Side-chain edits in a minibinder against a cupin domain-containing protein

The target is a cupin domain-containing protein from Actinomycetes.

Target sequence: MATRRVVTGLGHDGTARVVSDGPAPHVLTDERAPGYETVQLWATDDVPAVPCDGTDPTGPGQAFFPRPRGSRFFVSVFPAGMGTAPPDGSASPERIHSHVTRTVDYGIVLHGELTLVLDSGDEVTLRAGDTVVQNGTMHGWRNSSGAPATIAFVVLGAEEAAP

Starting binder sequence: KLFSRSEAEAIIAEAGLPPELEEMLLKRIEEVAAEKGDLFTIWELQDIMNEVSAEYAAENGIQPDPSDHFEFFYLLSRAQR

All structures and changes in binding described here are computed predictions, and none has been confirmed by measurement.

The first design combines Ala15 to Trp, Ala54 to Ser, His69 to Ile and Ser77 to Gln, and its grip on the target is predicted to loosen relative to the starting binder, which remains the incumbent. In helix 4, Gln77 lies against target Val100 and Met138 but lacks the serine's hydrogen bond to the Val100 backbone. Ser54 and Ile69 keep their predecessors' contacts, Trp15 only grazes the target, and binder Glu71 and Tyr74 lose target His97. No single edit can be blamed.

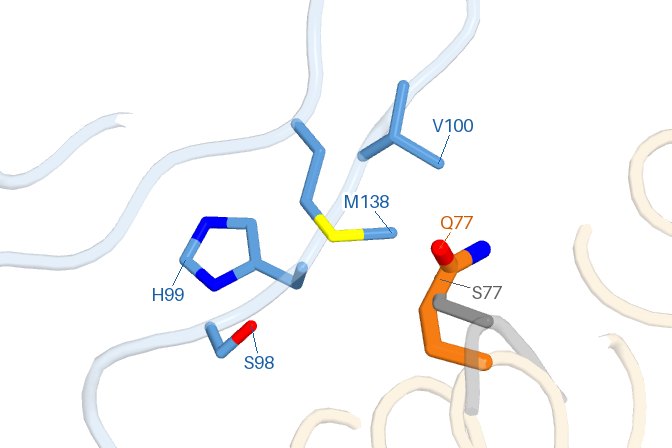
Ser77 to Gln beside target His99, Val100 and Met138, with the old side chain in gray, the new one in orange and target residues in blue. In every panel, a dashed line is a polar contact in that particular model; the text goes by what most predictions agree on, which may be fewer bonds.

Carrying Ile42 to Val, Asp47 to Tyr, Ser67 to Gln and Glu71 to Tyr, the binder forms a modelled interaction weaker than the incumbent's. Asp47's salt bridge with target Arg102 disappears, as do the hydrogen bonds from Ser67 to target Asp30 and from Glu71 to target His97. Val42 and Tyr47 find no lasting partner, while Tyr71 rests on target Pro93. The loss of these polar pairings is a plausible cause.

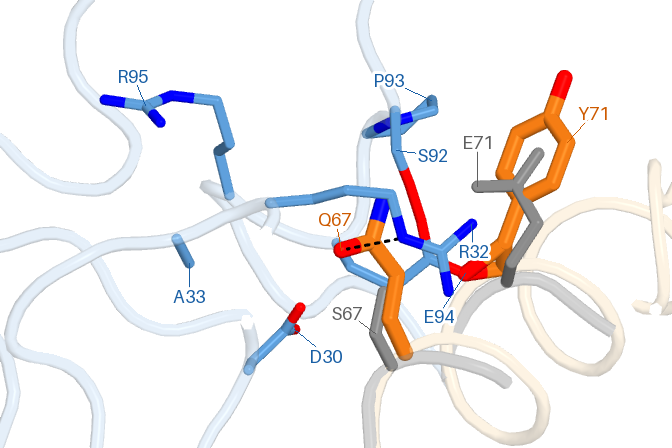
Ser67 to Gln and Glu71 to Tyr, with target Asp30, Arg32, Pro93 and Glu94.

With Gln63 to Glu, Asp68 to Leu, Phe70 to Tyr and Glu71 to Lys, affinity is estimated to be lower than the incumbent's. Leu68 cannot keep the aspartate's salt bridge with target Arg32, and Lys71 trades the hydrogen bond to target His97 for a salt bridge with Glu94. Tyr70 shifts from target Phe64 to Phe65, while Glu63 retains the glutamine's contacts. The new ion pair apparently does not offset the other changes.

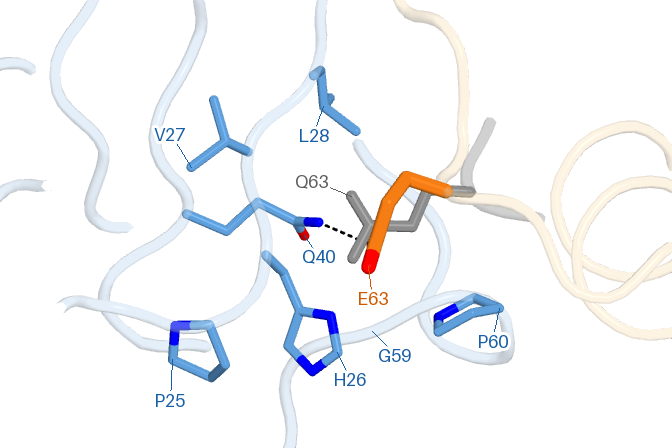
Gln63 to Glu, with target His26, Leu28 and Pro60.

If Phe70 to Tyr is introduced alone, the predicted verdict for binding is little change, and the edit is not kept. The ring, in helix 4, still meets target Phe64 and His99 and adds Phe65, while binder Pro66 loses target Tyr36. The added hydroxyl seems easily accommodated.

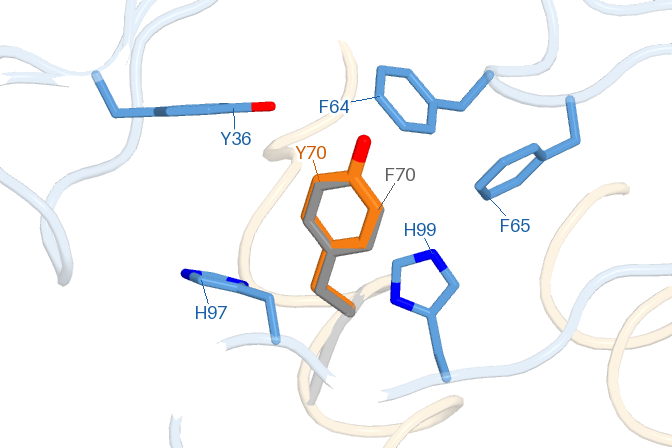
Phe70 to Tyr, with target Phe64, Phe65 and His99.

Phe70 to Leu yields a binder expected to grip the target about as firmly as the incumbent, which stays. The smaller side chain leaves target Phe64 and only brushes His97 and His99, suggesting that the ring's packing contributes little here.

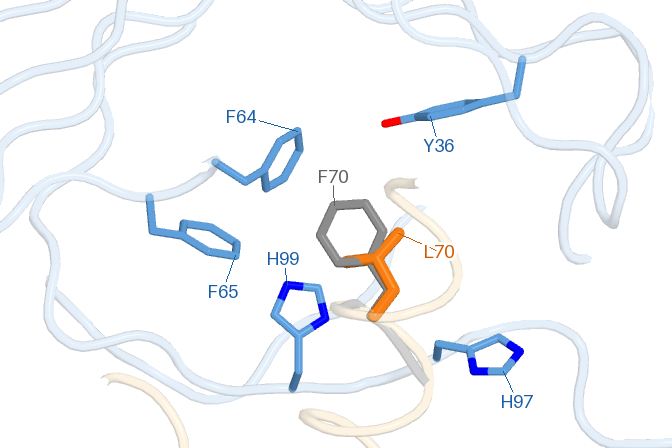
Phe70 to Leu, with target Phe64, His97 and His99.

The modelled grip of the Ala58 to Glu variant neither tightens nor loosens appreciably, and the edit is dropped. In helix 3, the longer side chain settles against target Gly61, which alanine scarcely reaches, but its charge finds no partner.

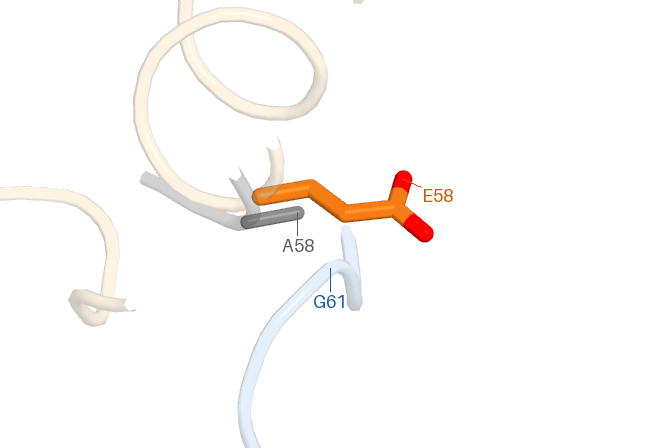
Ala58 to Glu beside target Gly61.

Carrying Phe70 to Arg, the binder forms a predicted interaction that roughly matches the incumbent's, so phenylalanine stays. Arginine exchanges packing against target Phe64 and His99 for a salt bridge with Asp30 and a hydrogen bond to His97. Position 70 thus appears tolerant of aromatic, aliphatic and charged side chains.

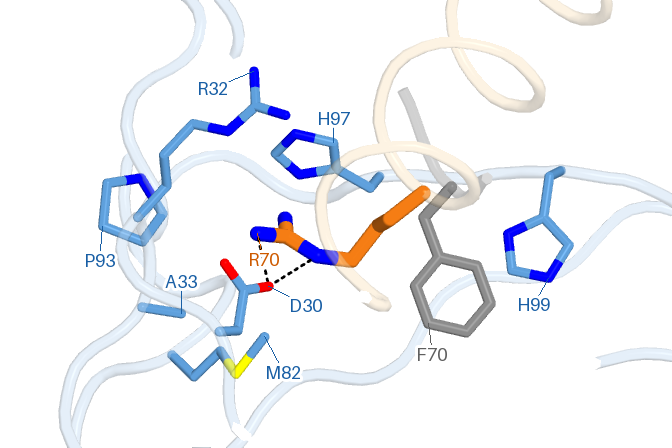
Phe70 to Arg, with target Asp30, His97 and His99.

The affinity of the His69 to Ile variant is estimated to be far higher than the incumbent's, and this design takes its place. In helix 4, histidine touches target Phe64 and Phe65, whereas isoleucine is modelled against Phe64 alone. Binder Asp65, in the preceding loop, now meets target Asp30 and Glu31 and hydrogen-bonds to the Glu31 backbone, although Ser77 loses its bond to target Val100. A nonpolar side chain probably suits this aromatic patch better than a polar imidazole, but the contacts hardly explain so large a gain. In the first design, the accompanying edits presumably masked it.

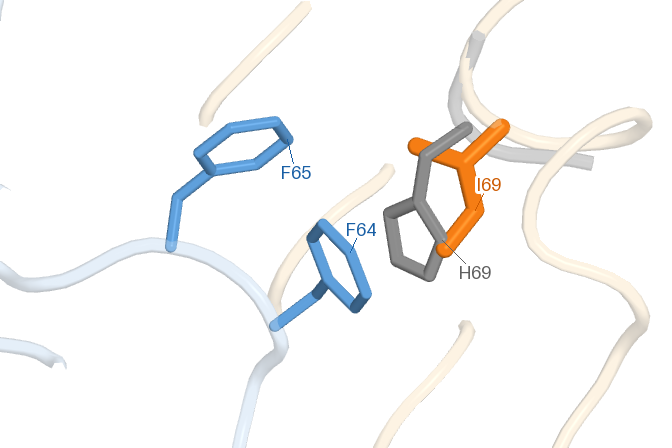
His69 to Ile, with target Phe64 and Phe65.

If Glu30 to Lys, Asn50 to Glu, Ala57 to Tyr and Phe73 to Asn are introduced into the new incumbent, the computed verdict for binding is impairment. Glu50 preserves the hydrogen bonds to the backbone of target Phe64 and Phe65, and binder position 30 remains off the interface. Tyr57 loses alanine's contact with target Pro60, and Asn73 abandons target Phe65 and Thr101 for His99. Lost nonpolar packing may account for the decline.

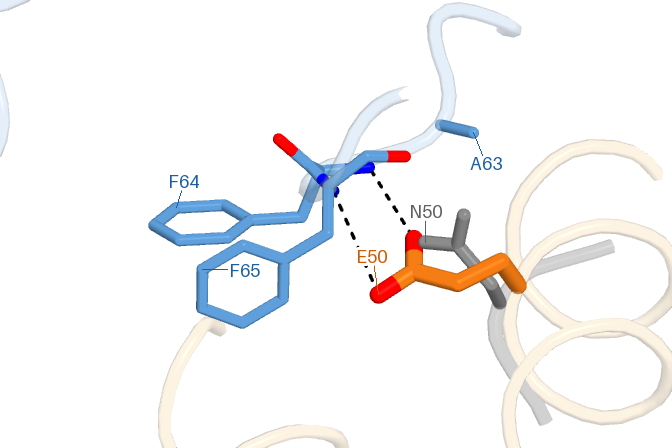
Asn50 to Glu, with target Ala63, Phe64 and Phe65.

Combining Ile42 to Leu, Trp43 to Gln, Asn50 to Ile and Ile69 to Leu yields a binder predicted to grip far less firmly than the incumbent. It cannot be placed reliably on the target, so its contacts are unknown. In the incumbent, Trp43 of helix 3 covers target Val100, Thr101 and Arg102 and hydrogen-bonds to Glu160, while Asn50 binds the backbone of target Phe64 and Phe65. Glutamine lacks the broad indole surface and isoleucine cannot make side-chain hydrogen bonds, so both are suspects, though neither is isolated.

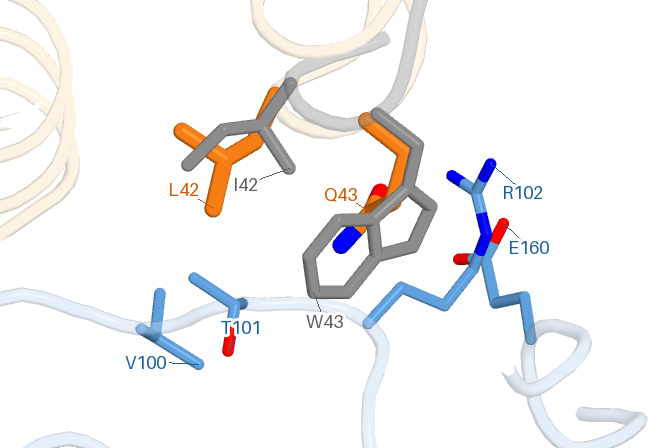
Trp43 to Gln and Ile42 to Leu, with target Val100, Thr101, Arg102 and Glu160.

The grip of the variant bearing Ile42 to Val, Asp47 to Met, Tyr74 to Phe and Ser77 to Arg is predicted to loosen greatly. Met47 gives up the salt bridge with target Arg102 and touches target Arg67 instead. Phe74 moves from target His97 to Arg95, Arg77 lies across target Val100 and Met138, and Val42 loses a marginal contact. Binder Asp65 also releases target Asp30 and Glu31. Both designs that replace Asp47 fare worse, consistent with a useful salt bridge, though both carry other edits.

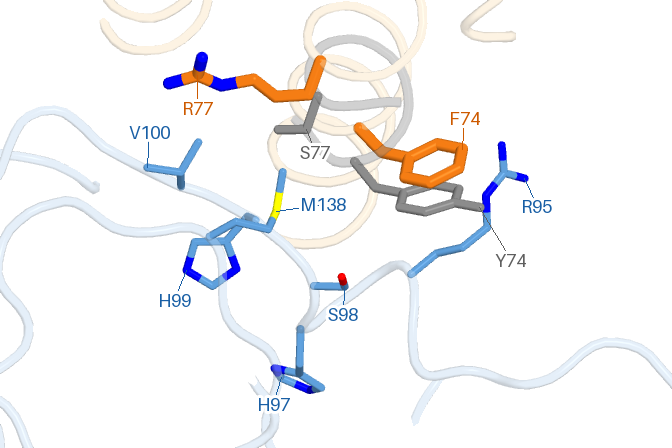
Ser77 to Arg and Tyr74 to Phe, with target Arg95, His97, Val100 and Met138.

Carrying Gln63 to Glu alone, the binder forms a computed interaction weaker than the incumbent's. This loop residue keeps target Leu28 and Pro60 and gains a hydrogen bond to His26, but nearby binder Asp65 loses its hold on target Asp30 and Glu31. Extra negative charge may be unwelcome in a loop that already faces acidic residues.

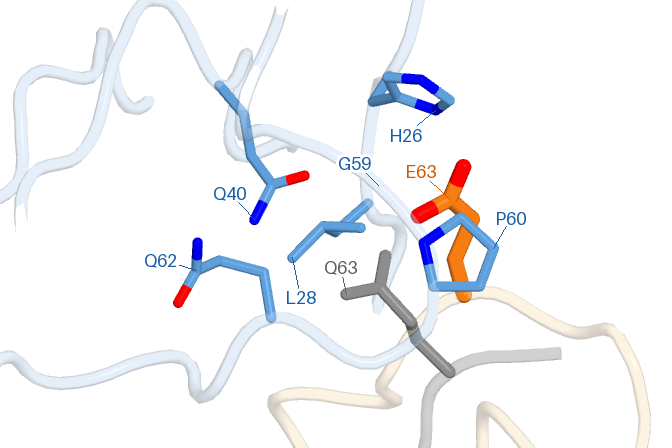
Gln63 to Glu, with target His26, Leu28 and Pro60.

With Ala57 to Ser, Asp65 to Asn, Phe70 to Tyr and Tyr74 to Ser, affinity is estimated to be higher than the incumbent's, and all four edits are carried forward. Asn65 keeps the hydrogen bond to the backbone of target Glu31 without placing a negative charge beside Asp30 and Glu31. Ser57 and Ser74 retain their predecessors' packing and add hydrogen bonds to the backbone of target Gly61 and Ser98, respectively. Tyr70 trades target Phe64 for His97, and binder Ser77 regains its bond to target Val100. Reduced repulsion and new backbone bonds are plausible reasons, but their shares cannot be separated.

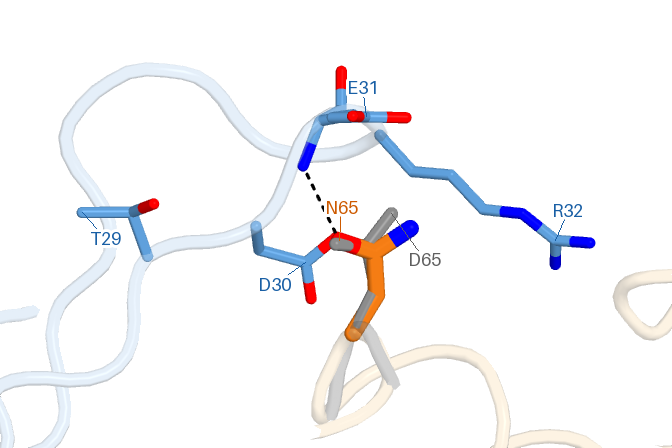
Asp65 to Asn, with target Asp30, Glu31 and Arg32.

If Ala15 to Arg, Ser57 to Leu, Ala58 to Leu and Ser74 to Tyr are introduced, predicted binding is impaired. The leucines rest on target Pro60 and Tyr74 on target Arg95 and Ser98, but both newly acquired serine hydrogen bonds vanish. Arg15, in helix 1, also brings a positive charge close to target Arg32. Added bulk seems a poor substitute for those bonds, although repulsion may contribute.

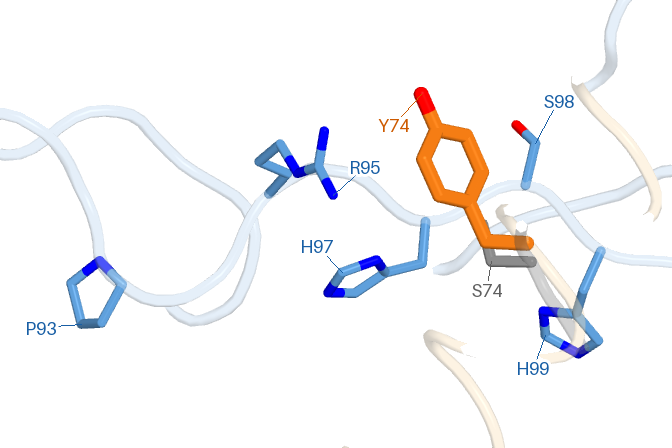
Ser74 to Tyr, with target Arg95, His97 and Ser98.

Together, Ala15 to Glu, Ser67 to Thr, Tyr70 to Phe and Phe73 to Val yield a binder expected to grip less firmly than the incumbent. Glu15 makes no lasting contact. Thr67 keeps a side-chain hydrogen bond to target Asp30 but loses the one from its own backbone, and binder Asn65 loses its bond to target Glu31. Phe70 returns from target His97 to Phe64, while Val73 keeps target Phe65 but exchanges Thr101 for His99. Either the disturbed loop or the smaller residue at 73 could be responsible.

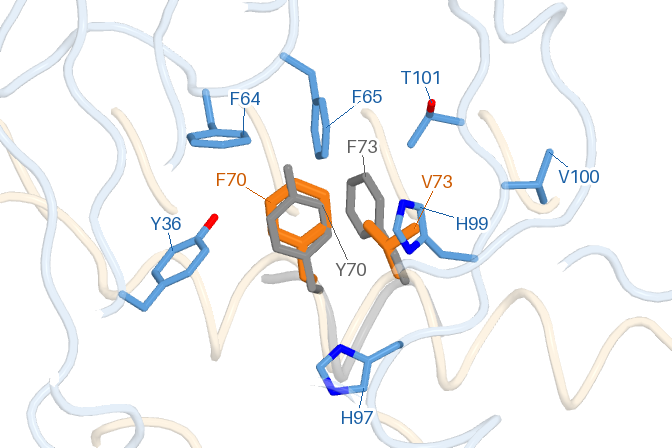
Tyr70 to Phe and Phe73 to Val, with target Phe64, Phe65, His99 and Thr101.

The modelled grip of the Gln63 to Phe variant is essentially unchanged, and the edit is not adopted. The ring keeps target Leu28, Gly59 and Pro60 and also reaches Gln40, so this loop position appears to have room for bulk without rewarding it.

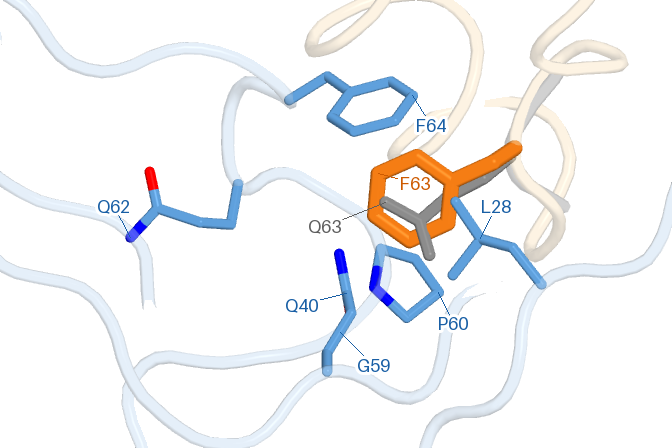
Gln63 to Phe, with target Leu28, Gln40, Gly59 and Pro60.

Carrying Ser77 to Lys, the binder forms a predicted interaction weaker than the incumbent's. Lysine lies against target Val100 and Met138 but forfeits the His99 contact and the hydrogen bond to the Val100 backbone, and binder Arg81 loses its salt bridge with target Asp119. Together with the glutamine and arginine variants, this suggests that long side chains fit poorly here.

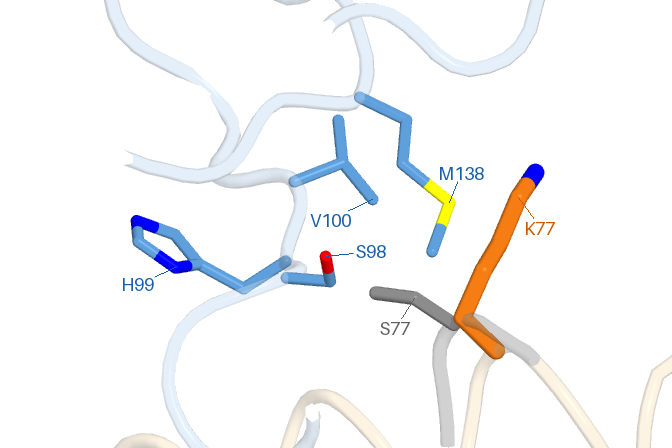
Ser77 to Lys, with target His99, Val100 and Met138.

The affinity of the Gln63 to Tyr variant is estimated to be close to that of the incumbent, which stands. Tyrosine adds hydrogen bonds to the backbone of target Gly59 and Gln62. However, binder Pro66 and Ile69 lose target Phe64, and Glu71 loses its bond to target His97, so gains and losses may cancel.

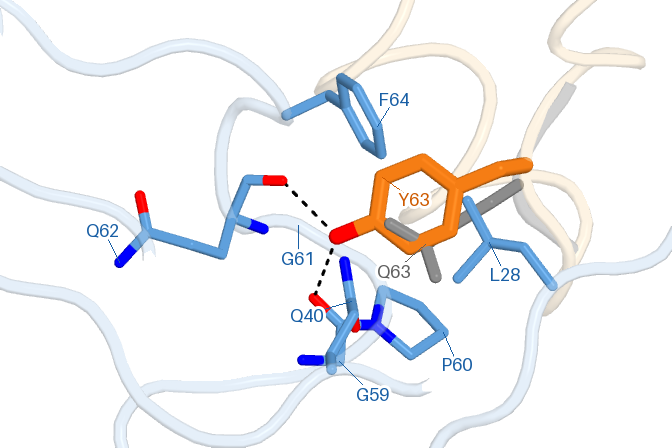
Gln63 to Tyr, with target Leu28, Gly59, Pro60 and Gln62.

The best design overall carries Ala57 to Ser, Asp65 to Asn, His69 to Ile, Phe70 to Tyr and Tyr74 to Ser. It is predicted to bind far better than the starting binder, with a confidently modelled interface.

Final binder sequence: KLFSRSEAEAIIAEAGLPPELEEMLLKRIEEVAAEKGDLFTIWELQDIMNEVSAEYSAENGIQPNPSDIYEFFSLLSRAQR

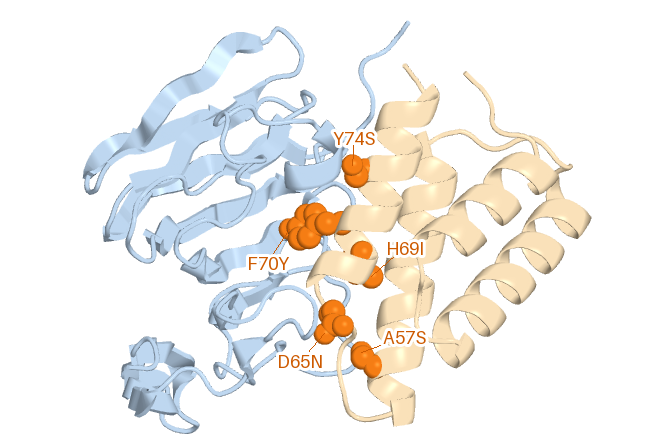
The final complex, with the target in pale blue, the binder in pale orange and side chains that differ from the start as orange spheres.

Against this target, the predictions favor nonpolar packing on its Phe64 and Phe65, above all from isoleucine at binder position 69, supported by Pro66 and Phe73. They favor retaining binder Trp43 over target Val100 to Arg102, Asp47 and Asp68 opposite target Arg102 and Arg32, and Ser67 and Glu71 bonded to target Asp30 and His97. Small polar residues appear suited to the target's exposed backbone: asparagine at binder positions 50 and 65, and serine at 57, 74 and 77. Most of these preferences are inferred from combined edits. Binder position 70 tolerates varied chemistry, and 63 accepts aromatic rings without predicted benefit. The predictions argue against extra negative charge in the binder loop facing target Asp30 and Glu31, long side chains at position 77, and bulk that displaces a salt bridge or a backbone hydrogen bond.